# Editing an antibody Fv against an Acidobacteriota phosphoesterase

A glutamate ringed by antibody light-chain loops is the most distinctive residue of this site. It belongs to the target, a phosphoesterase (possibly a single domain of one) from an unclassified member of the Acidobacteriota. None of the binders described here has been made or assayed, and all structures and binding effects are computed.

Target sequence: MTSGTPRLVGVISDTHGKLDERIPALFQSVYRIIHAGDIGDEDLIWQLESIAPVIAVRGNNDSPKMCFPRERMVVLENKTFYIRHQFATIEKMTPAQKRIIEERMPEAVIFGHSHKAYVDEWRGTLLFNPGGAGPKRFNLPRTVGLLTLHEDHIEPHIINLEDSFQF

Starting Fv: VH: EVQLLESGGGLVQPGGSLRLSCAASGFISILDAMMWVRQAPGKGLEWVSSIRDGGALIFYADTVKGRFTISRDNSKNTLYLQMNSLRAEDTAVYYCARTEPLTNSYFAYWGQGTLVTVSS VL: QSALTQPASVSGSPGQSITISCTGTSSDIGRRNLVSWYQQHPGKAPKLMIYDVSKRPSGVSNRFSGSKSGNTASLTISGLQAEDEADYYCSSLGSFTRYVFGTGTKVTVL

Computed backbone of the complex, before any changes:
């Protein structure tokens, strides 16, 4: 596979039924959107689909009747992504979570739950939480993520929804 | 053309505090990484801290974590480094540096540095 | 954070080629192509010479080239000239969040 222009992936989590009006513009150039759970309202996924195809998992606060699995493993631009709403930072990973990375060796783990943006790496795997994009919680900023898929790495970014800057 | 100009260096006693500034000119994307890199006299380069995505992502070298605070005033295109609990080993020229837009892999633009001396 | 290992010094005569090595771990160098090289003359700020292992920024002479094999990156300066006398540092983005520099190499032109 050869590409002259890296592809962008939008990453959003913990919307809890609210899609911020700025998100369509922020994601206008992405070719895929990952929703890492706690969607709140399935209609929100259809709104995101008008921007780009959506890959979603359900979170701990989503109805078990939602048609999304609790976890997914997907390949985007020859990179493997493991998506699960509840995962942990390096300091708090359980043995079971470490085994997922050691055995499956994804390029990235995409998660949510804490509403706190997080970017780090463990054993070559990007650990990425885009933060919460829904109603403001615990005085945390409301954020989304963008991932640039380069040939040999993933470049992560966190975008604060209250910022007015252009790309 | 991006230009970076550091200020705020000087002589300070151990245990003291100092605040460095780095004024950036030209257009700066919210996605750009800005960072501090230091060089002790006669020694090599050492990454100190970086700030990305307008302030949403902040990282520190272990040697300064808990003592130094990086911040950015996006309206003034200015980067700061608040240095507390200074030690003799913090004596160095402190450079402000910046990546190219949409990449974090290398330091494309550098200021000329500001000297911090921590001495009794 | 362990620095990347470079030789303390390398020397050559005008017109010769020299190579500077930069050795790290698989996580620092081997897994990714995110190595850069910087030239620093005395009293001056570093200048980017090579990025992403082998790419040159605009304005950098094609006498400077970079490569990588395993956990070792290399900077080669061909056609050595007096102005190439400087300190050279490699750097990597070993994780998505942290940078590491090499120990530095003094290049002397004889």
């Amino acid at each position: 596979m050869t590409s002259g222009t890296p592809r962008l992936v939008g990453v959003i989590s913990d919307t809890h039924g609210k899609l911020d009006e700025r998100i369509p513009a922020l994601f206008q150039s992405v070719y895929r959107i990952i929703h890492a759970g706690d969607i709140g309202d399935e209609d929100l996924i259809w709104q995101l689909e008008s921007i780009a195809p959506v890959i979603a998992v359900r979170g701990n606060n989503d109805s078990p009747k939602m048609c999304f699995p609790r976890e997914r493993m997907v390949v985007l631009e020859n990179k493997t992504f493991y998506i699960r709403h509840q995962f942990a930072t390096i300091e708090k990973m359980t043995p079971a979570q470490k085994r997922i990375i050691e055995e499956r060796m994804p390029e990235a783990v995409i998660f949510g739950h804490s509403h706190k943006a997080y970017v780090d790496e463990w054993r070559g795997t990007l650990l990425f939480n885009p933060g919460g994009a829904g109603p403001k919680r615990f005085n945390l900023p409301r954020t989304v993520g963008l991932l640039t898929l380069h040939e040999d790495h993933i470049e992560p970014h966190i975008i604060n929804l209250e910022d007015s800057f252009q790309f | 053309e991006v230009q970076l100009l550091e200020s705020g260096g000087g002589l300070v006693q151990p245990g003291g505090s100092l605040r460095l500034s780095c004024a950036a000119s030209g257009f700066i994307s919210i996605l750009d990484a800005m960072m501090w890199v230091r060089q002790a006299p006669g020694k090599g380069l050492e990454w100190v801290s970086s700030i990305r995505d307008g302030g949403a992502l902040i990282f520190y070298a272990d040697t300064v974590k808990g003592r130094f605070t990086i911040s950015r005033d996006n309206s003034k295109n200015t980067l700061y480094l608040q240095m507390n609990s200074l030690r003799a080993e913090d004596t160095a020229v402190y450079y402000c540096a910046r990546t190219e837009p949409l990449t974090n892999s290398y330091f494309a633009y550098w200021g000329q540095g500001t000297l911090v001396t921590v001495s009794s | 954070q362990s620095a990347l290992t470079q030789p303390a010094s390398v020397s050559g005569s005008p017109g010769q080629s020299i190579t500077i090595s930069c050795t790290g771990t698989s996580s620092d160098i081997g897994r990714r192509n995110l190595v850069s090289w910087y030239q620093q003359h005395p009293g001056k700020a570093p200048k980017l010479m090579i990025y992403d292992v082998s790419k040159r920024p605009s304005g950098v002479s094609n006498r400077f080239s970079g490569s990588k094999s395993g956990n070792t990156a290399s900077l080669t300066i061909s056609g050595l000239q007096a102005e190439d006398e400087a300190d050279y540092y490699c750097s990597s983005l070993g994780s998505f969040t942290r940078y590491v520099f090499g120990t530095g190499t003094k290049v002397t032109v004889l």

Residues are numbered sequentially along each chain, rather than by an antibody scheme. The glutamate is the target's Glu121, which forms salt bridges with light-chain Arg31 and Arg32, while the heavy chain lies along the target's strand bearing Glu155, His157 and Ile158. Each round edits the running best, initially the starting Fv, and is compared with it.

## 1. Heavy-chain Ile30→Asp and Leu31→Ala

Trying heavy-chain Ile30→Asp with Leu31→Ala makes binding drop sharply, according to the model. In the starting Fv, these CDR-H1 residues form a hydrophobic patch, Ile30 against the target's Phe165 and Leu31 against its His157 and Phe167. The variant cannot be placed reliably on the target. A carboxylate and a methyl group are probably poor cover for aromatic rings, although the two effects cannot be separated. Both edits are discarded.

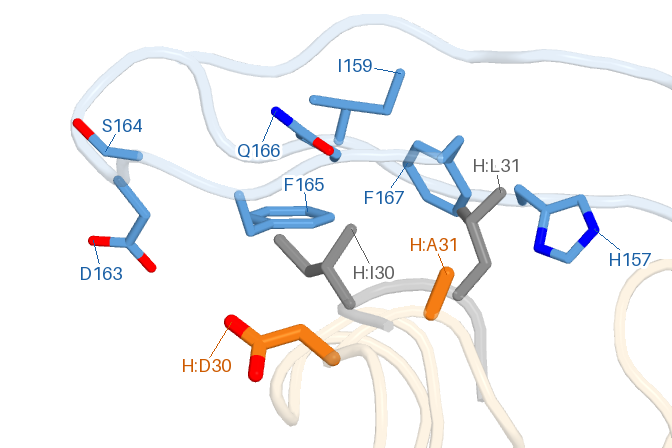
Heavy-chain Ile30→Asp and Leu31→Ala near target His157, Phe165 and Phe167, with old side chains in gray, new ones in orange and target residues in blue. Throughout, dashed lines are the polar contacts of just the one model drawn; the text counts only contacts that most of the models share.

## 2. Light-chain Arg32→Thr

When light-chain Arg32→Thr is put into the binder, predicted affinity falls steeply. This CDR-L1 arginine pairs with the target's Glu121 and hydrogen-bonds to the backbone of its Gly124. The variant yields no trustworthy complex, plausibly because threonine has neither the charge nor the reach to take over. Arg32 stays.

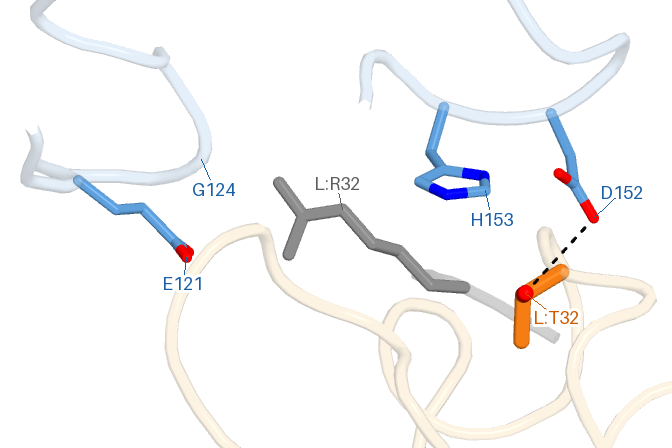
Light-chain Arg32→Thr with target Glu121, Gly124, Asp152 and His153.

## 3. Light-chain Ser95→Arg

Introduced into the running best, light-chain Ser95→Arg produces a loss in predicted binding. Ser95, in CDR-L3, rests against the target's Glu121, so a positive charge might seem apt, but the variant's binding geometry is uncertain. With Arg31 and Arg32 already at that glutamate, another arginine may crowd the site and repel its neighbours. The serine is retained.

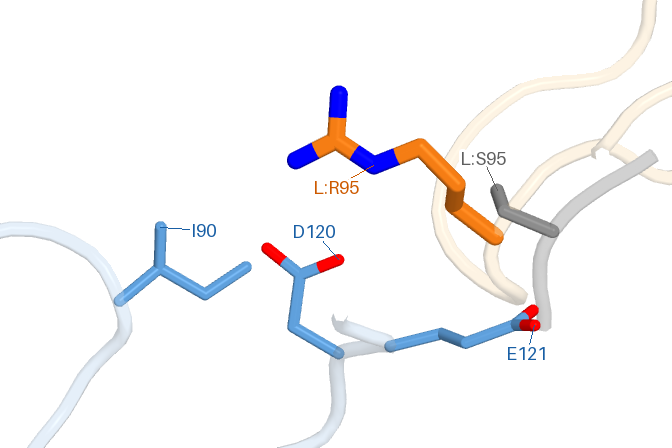
Light-chain Ser95→Arg with target Ile90, Asp120 and Glu121.

## 4. Heavy-chain Arg52→Phe and light-chain Asn33→Arg

In our computational screen, heavy-chain Arg52→Phe with light-chain Asn33→Arg is predicted to weaken binding greatly. Arg52, in CDR-H2, only grazes the target's Pro156, whereas Asn33, in CDR-L1, hydrogen-bonds to its Asp152. No dependable arrangement emerges for the variant. Replacing a compact hydrogen-bonding group with a long one, or a charge with an aromatic ring, could each be responsible. Neither edit is kept.

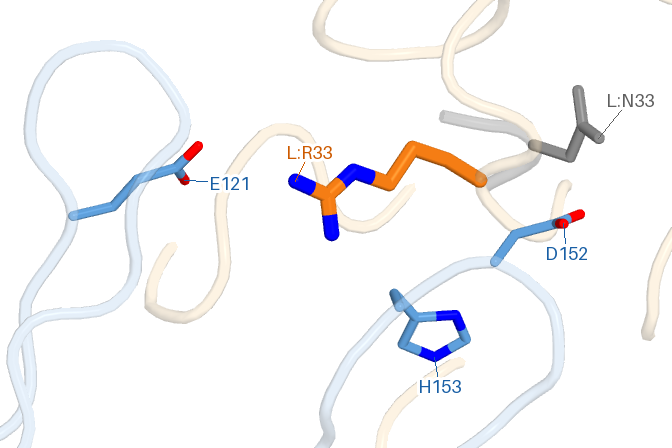
Light-chain Asn33→Arg with target Glu121, Asp152 and His153.

## 5. Heavy-chain Pro101→Thr and light-chain Leu93→Arg

The sequence containing heavy-chain Pro101→Thr and light-chain Leu93→Arg is predicted to bind more tightly. Position 101, in CDR-H3, has no lasting target contact before or after. In CDR-L3, Leu93 likewise has none, but Arg93 forms a salt bridge with the target's Glu155. Heavy-chain Arg52 now pairs with that glutamate too, while heavy-chain Thr103 loses its backbone hydrogen bond to it. Charge pairing is a likely explanation, though removing the proline may also help by relaxing the loop. Both edits enter the running best.

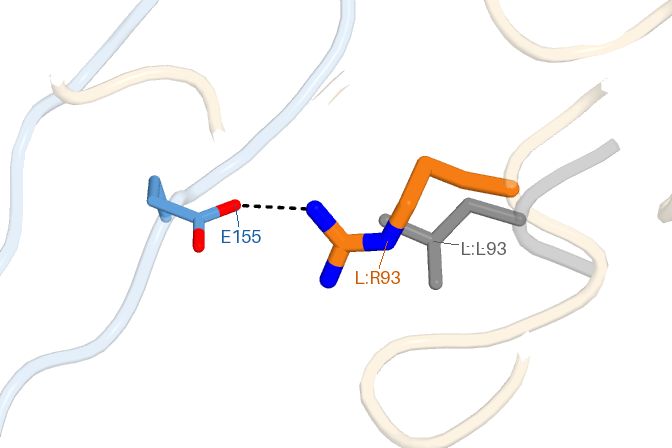
Light-chain Leu93→Arg with target Glu155.

## 6. Heavy-chain Leu57→Ile and Thr103→Asp

With heavy-chain Leu57→Ile and Thr103→Asp, modelled binding holds roughly steady. In CDR-H2, isoleucine meets the target's Val119 and Ile158 just as leucine does. Asp103 keeps the threonine's contact with the target's His150 but brings negative charge close to its Glu155. Nearby, heavy-chain Leu102 gains a backbone hydrogen bond to His150, and heavy-chain Asn104 bonds to Glu155 through its backbone instead of its side chain. These adjustments may offset the repulsion. The running best is unchanged.

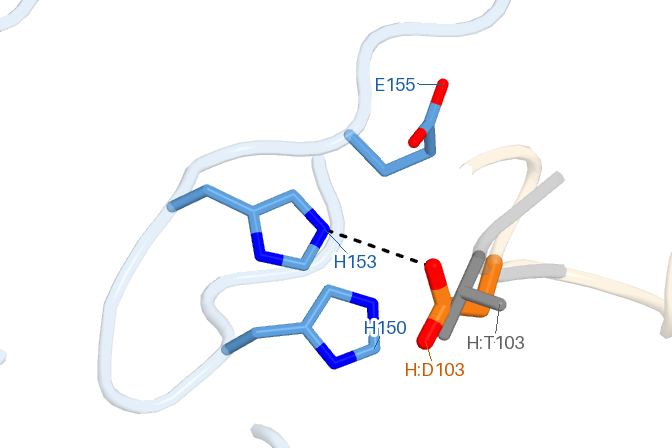
Heavy-chain Thr103→Asp with target His150, His153 and Glu155.

## 7. Heavy-chain Leu102→Met and light-chain Thr97→Val

When heavy-chain Leu102→Met and light-chain Thr97→Val are put into the binder, predicted affinity rises. Met102 preserves the leucine's backbone hydrogen bond to the target's His157, and its flexible side chain also reaches Phe167. In CDR-L3, Val97 keeps the threonine's contact with the target's Asp120 and adds one with Val119, a nonpolar neighbour better matched by a methyl than a hydroxyl. Either edit could help by extending hydrophobic contact, and both are carried forward.

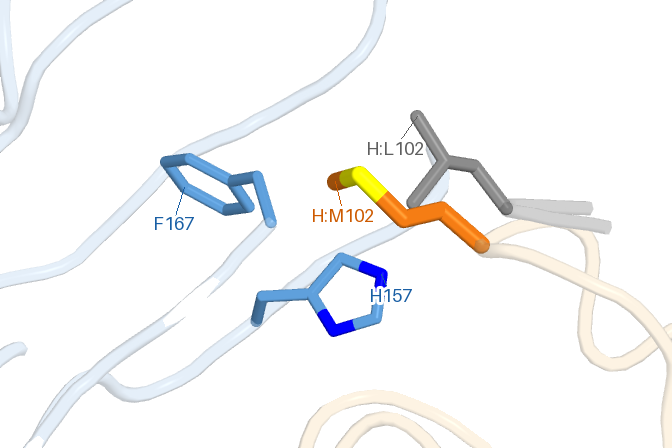
Heavy-chain Leu102→Met with target His157 and Phe167.

## 8. Heavy-chain Asn104→Tyr

Introduced into the running best, heavy-chain Asn104→Tyr produces essentially no net change in computed binding. The asparagine's hydrogen bond to the target's Glu155 gives way to a ring lying against Glu155 and His157, and heavy-chain Met102 also settles against His157. However, heavy-chain Asp53 loses its packing with the target's Ile158, and light-chain Asn33 its hydrogen bond to Asp152. Gains and losses appear to cancel, and Asn104 stays.

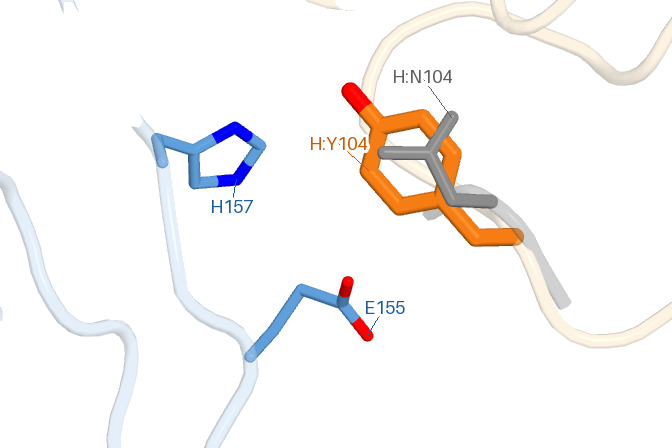
Heavy-chain Asn104→Tyr with target Glu155 and His157.

## 9. Heavy-chain Ala33→Lys

In our screen, heavy-chain Ala33→Lys is predicted to weaken binding. Neither residue touches the target consistently from this CDR-H1 position, so contacts do not explain the result. A long, charged side chain may simply fit poorly among the antibody's own loops. The edit is dropped.

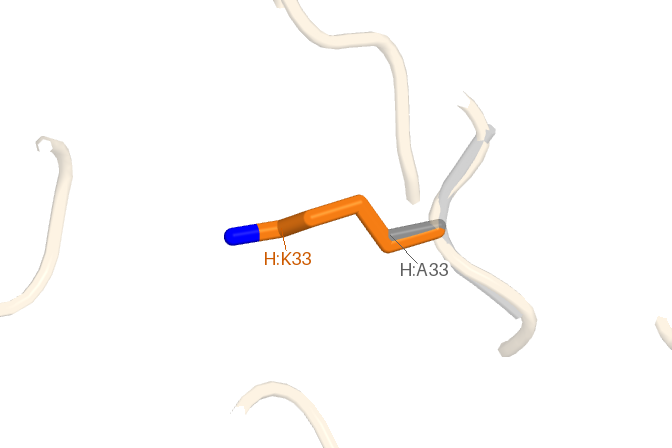
Heavy-chain Ala33→Lys, with no target residue close enough to be drawn.

## 10. Heavy-chain Thr103→Leu and light-chain Arg32→Tyr

The sequence containing heavy-chain Thr103→Leu and light-chain Arg32→Tyr is predicted to bind far more loosely. Position 103 trades a faint contact with the target's Glu155 for packing against His150. Tyr32 keeps the arginine's contact with the target's His153 and adds Asp152, but forfeits the Glu121 salt bridge. Light-chain Ser95 also leaves Glu121, and heavy-chain Ile30 leaves the target's Asp163. Given round 2, the missing arginine is the likelier cause, though Leu103 may contribute. Both edits are rejected.

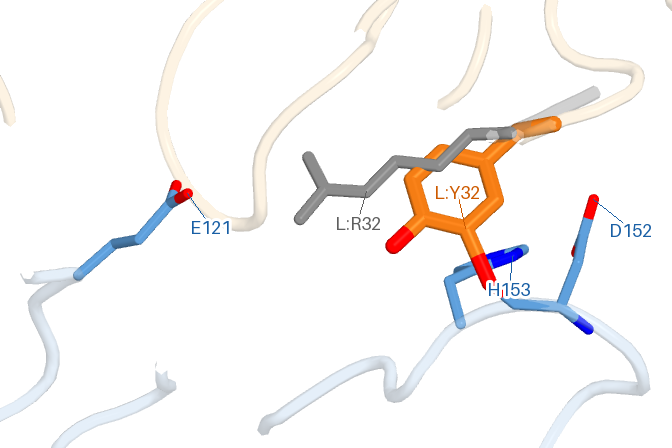
Light-chain Arg32→Tyr with target Glu121, Asp152 and His153.

## 11. Heavy-chain Ala33→Lys and Thr103→Leu

Trying heavy-chain Ala33→Lys together with Thr103→Leu lowers binding in the model. Lys33 now forms a salt bridge with the target's Glu155, while Leu103 merely brushes its Thr148 and His157. Hydrogen bonds from heavy-chain Asn104 to Glu155 and from light-chain Asn33 to the target's Asp152 disappear, as does the contact of light-chain Val97 with Val119. Lysine fares poorly here with or without a salt bridge, suggesting that accommodating it costs more than its charge returns. Neither edit is adopted.

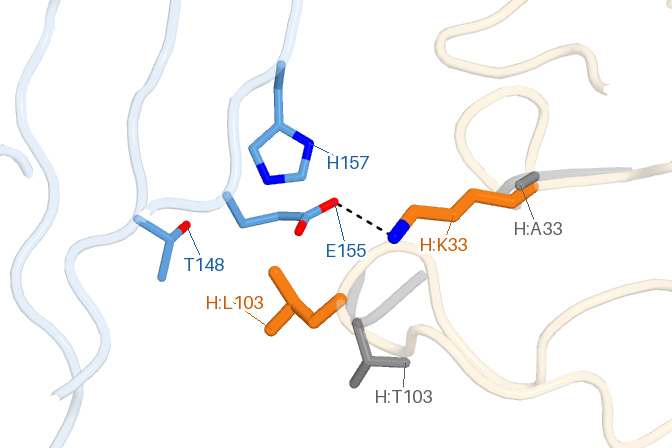
Heavy-chain Thr103→Leu and Ala33→Lys with target Thr148, Glu155 and His157.

## 12. Heavy-chain Ser29→Gly and light-chain Leu34→Lys

When heavy-chain Ser29→Gly and light-chain Leu34→Lys are put into the binder, predicted affinity falls. Glycine gives up the serine's marginal contact with the target's Gln166, and neighbouring Ile30 loses touch with the target's Asp163. Lys34, in CDR-L1, lies against the target's His153 as leucine does, but gains no salt bridge. A looser CDR-H1 or an unpaired charge could account for the decline. The running best stands.

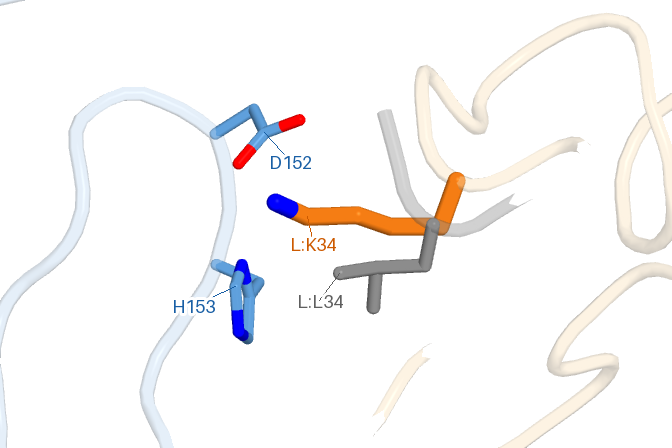
Light-chain Leu34→Lys with target Asp152 and His153.

## 13. Heavy-chain Ala56→Ile

Introduced into the running best, heavy-chain Ala56→Ile produces a gain in predicted binding. From CDR-H2, alanine touches only the target's Ile158, whereas isoleucine extends to Asn160 as well. The larger branched side chain presumably covers this surface more fully, enough to outweigh the loss of heavy-chain Asn104's hydrogen bond to the target's Glu155. The edit is carried forward.

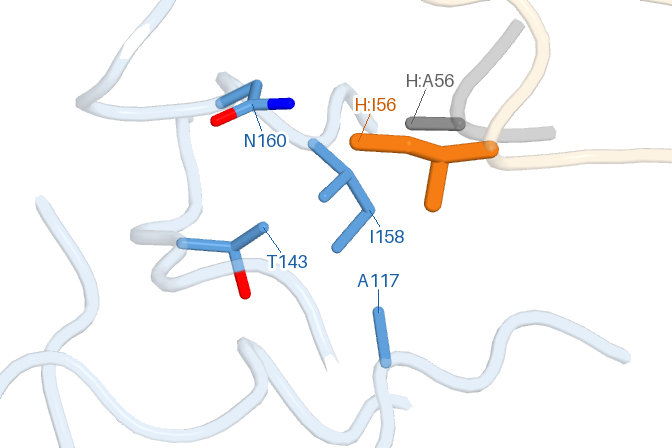
Heavy-chain Ala56→Ile with target Ala117, Thr143, Ile158 and Asn160.

## 14. Heavy-chain Phe59→Leu

In our screen, heavy-chain Phe59→Leu is predicted to weaken binding. The phenylalanine only skims the target's Val119, and leucine makes no lasting contact. Heavy-chain Met102 gains contact with the target's Phe167 and Asn104 regains its bond to Glu155, but heavy-chain Arg52 loses a hydrogen bond to the target's His157. The ring may therefore matter mainly by holding CDR-H2 in position. Phe59 is retained.

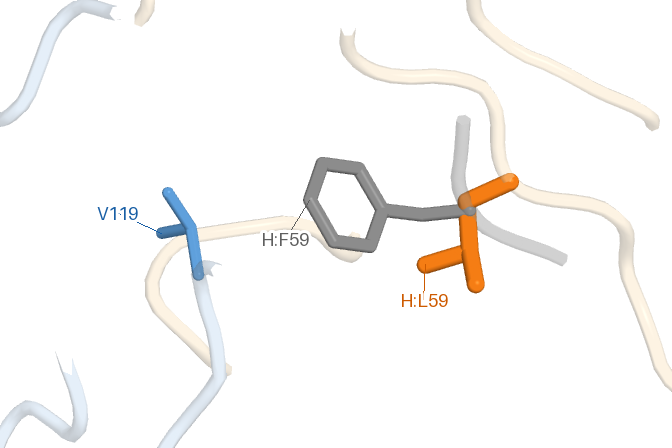
Heavy-chain Phe59→Leu with target Val119.

## The resulting design

The best design overall comes from round 13 and carries heavy-chain Ala56→Ile, Pro101→Thr and Leu102→Met with light-chain Leu93→Arg and Thr97→Val. It is predicted to bind far better than the starting Fv, through a confidently modelled interface.

Final Fv: VH: EVQLLESGGGLVQPGGSLRLSCAASGFISILDAMMWVRQAPGKGLEWVSSIRDGGILIFYADTVKGRFTISRDNSKNTLYLQMNSLRAEDTAVYYCARTETMTNSYFAYWGQGTLVTVSS VL: QSALTQPASVSGSPGQSITISCTGTSSDIGRRNLVSWYQQHPGKAPKLMIYDVSKRPSGVSNRFSGSKSGNTASLTISGLQAEDEADYYCSSRGSFVRYVFGTGTKVTVL

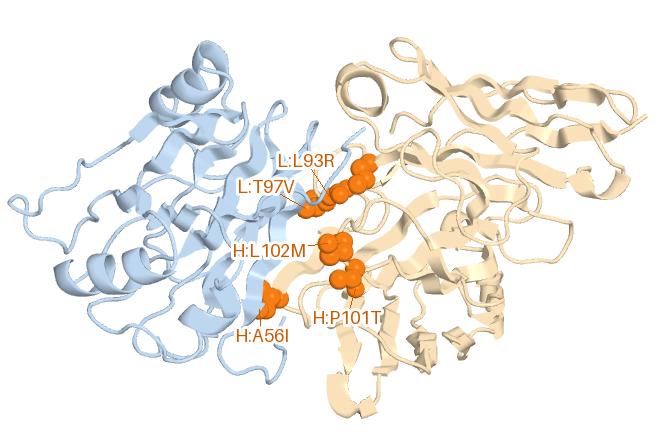
The whole final complex, with the target in pale blue, the binder in pale orange and side chains that differ from the start as orange spheres.

## What the target asks of a binder

The predictions favor arginines facing the target's acidic residues: light-chain Arg31 and Arg32 at Glu121, light-chain Arg93 and heavy-chain Arg52 at Glu155, and light-chain Arg98 at Asp120. The evidence is most direct for Arg32. Shorter polar side chains supply hydrogen bonds, from light-chain Asn33 to the target's Asp152 and from heavy-chain Asp53 to its His157 and the Ile158 backbone.

Around these pairs, the predictions favor hydrophobic cover. Heavy-chain Ile30 and Leu31 meet the target's Phe165, heavy-chain Ile56 and Leu57 its Ile158, and light-chain Val97 its Val119. Light-chain Leu34 covers the target's His153, and light-chain Phe96 spans its Glu121, Leu126, Ile154 and Pro156. Ile56 is the only gain traced to a single edit, while heavy-chain position 104 accepts asparagine or tyrosine about equally.

The predictions argue against removing light-chain Arg32, stripping the CDR-H1 hydrophobic patch or shrinking heavy-chain Phe59. They also discourage long cations in place of light-chain Ser95 or heavy-chain Ala33: even on this acidic surface, positive charge appears to help only where it has room to reach a partner without disturbing existing contacts.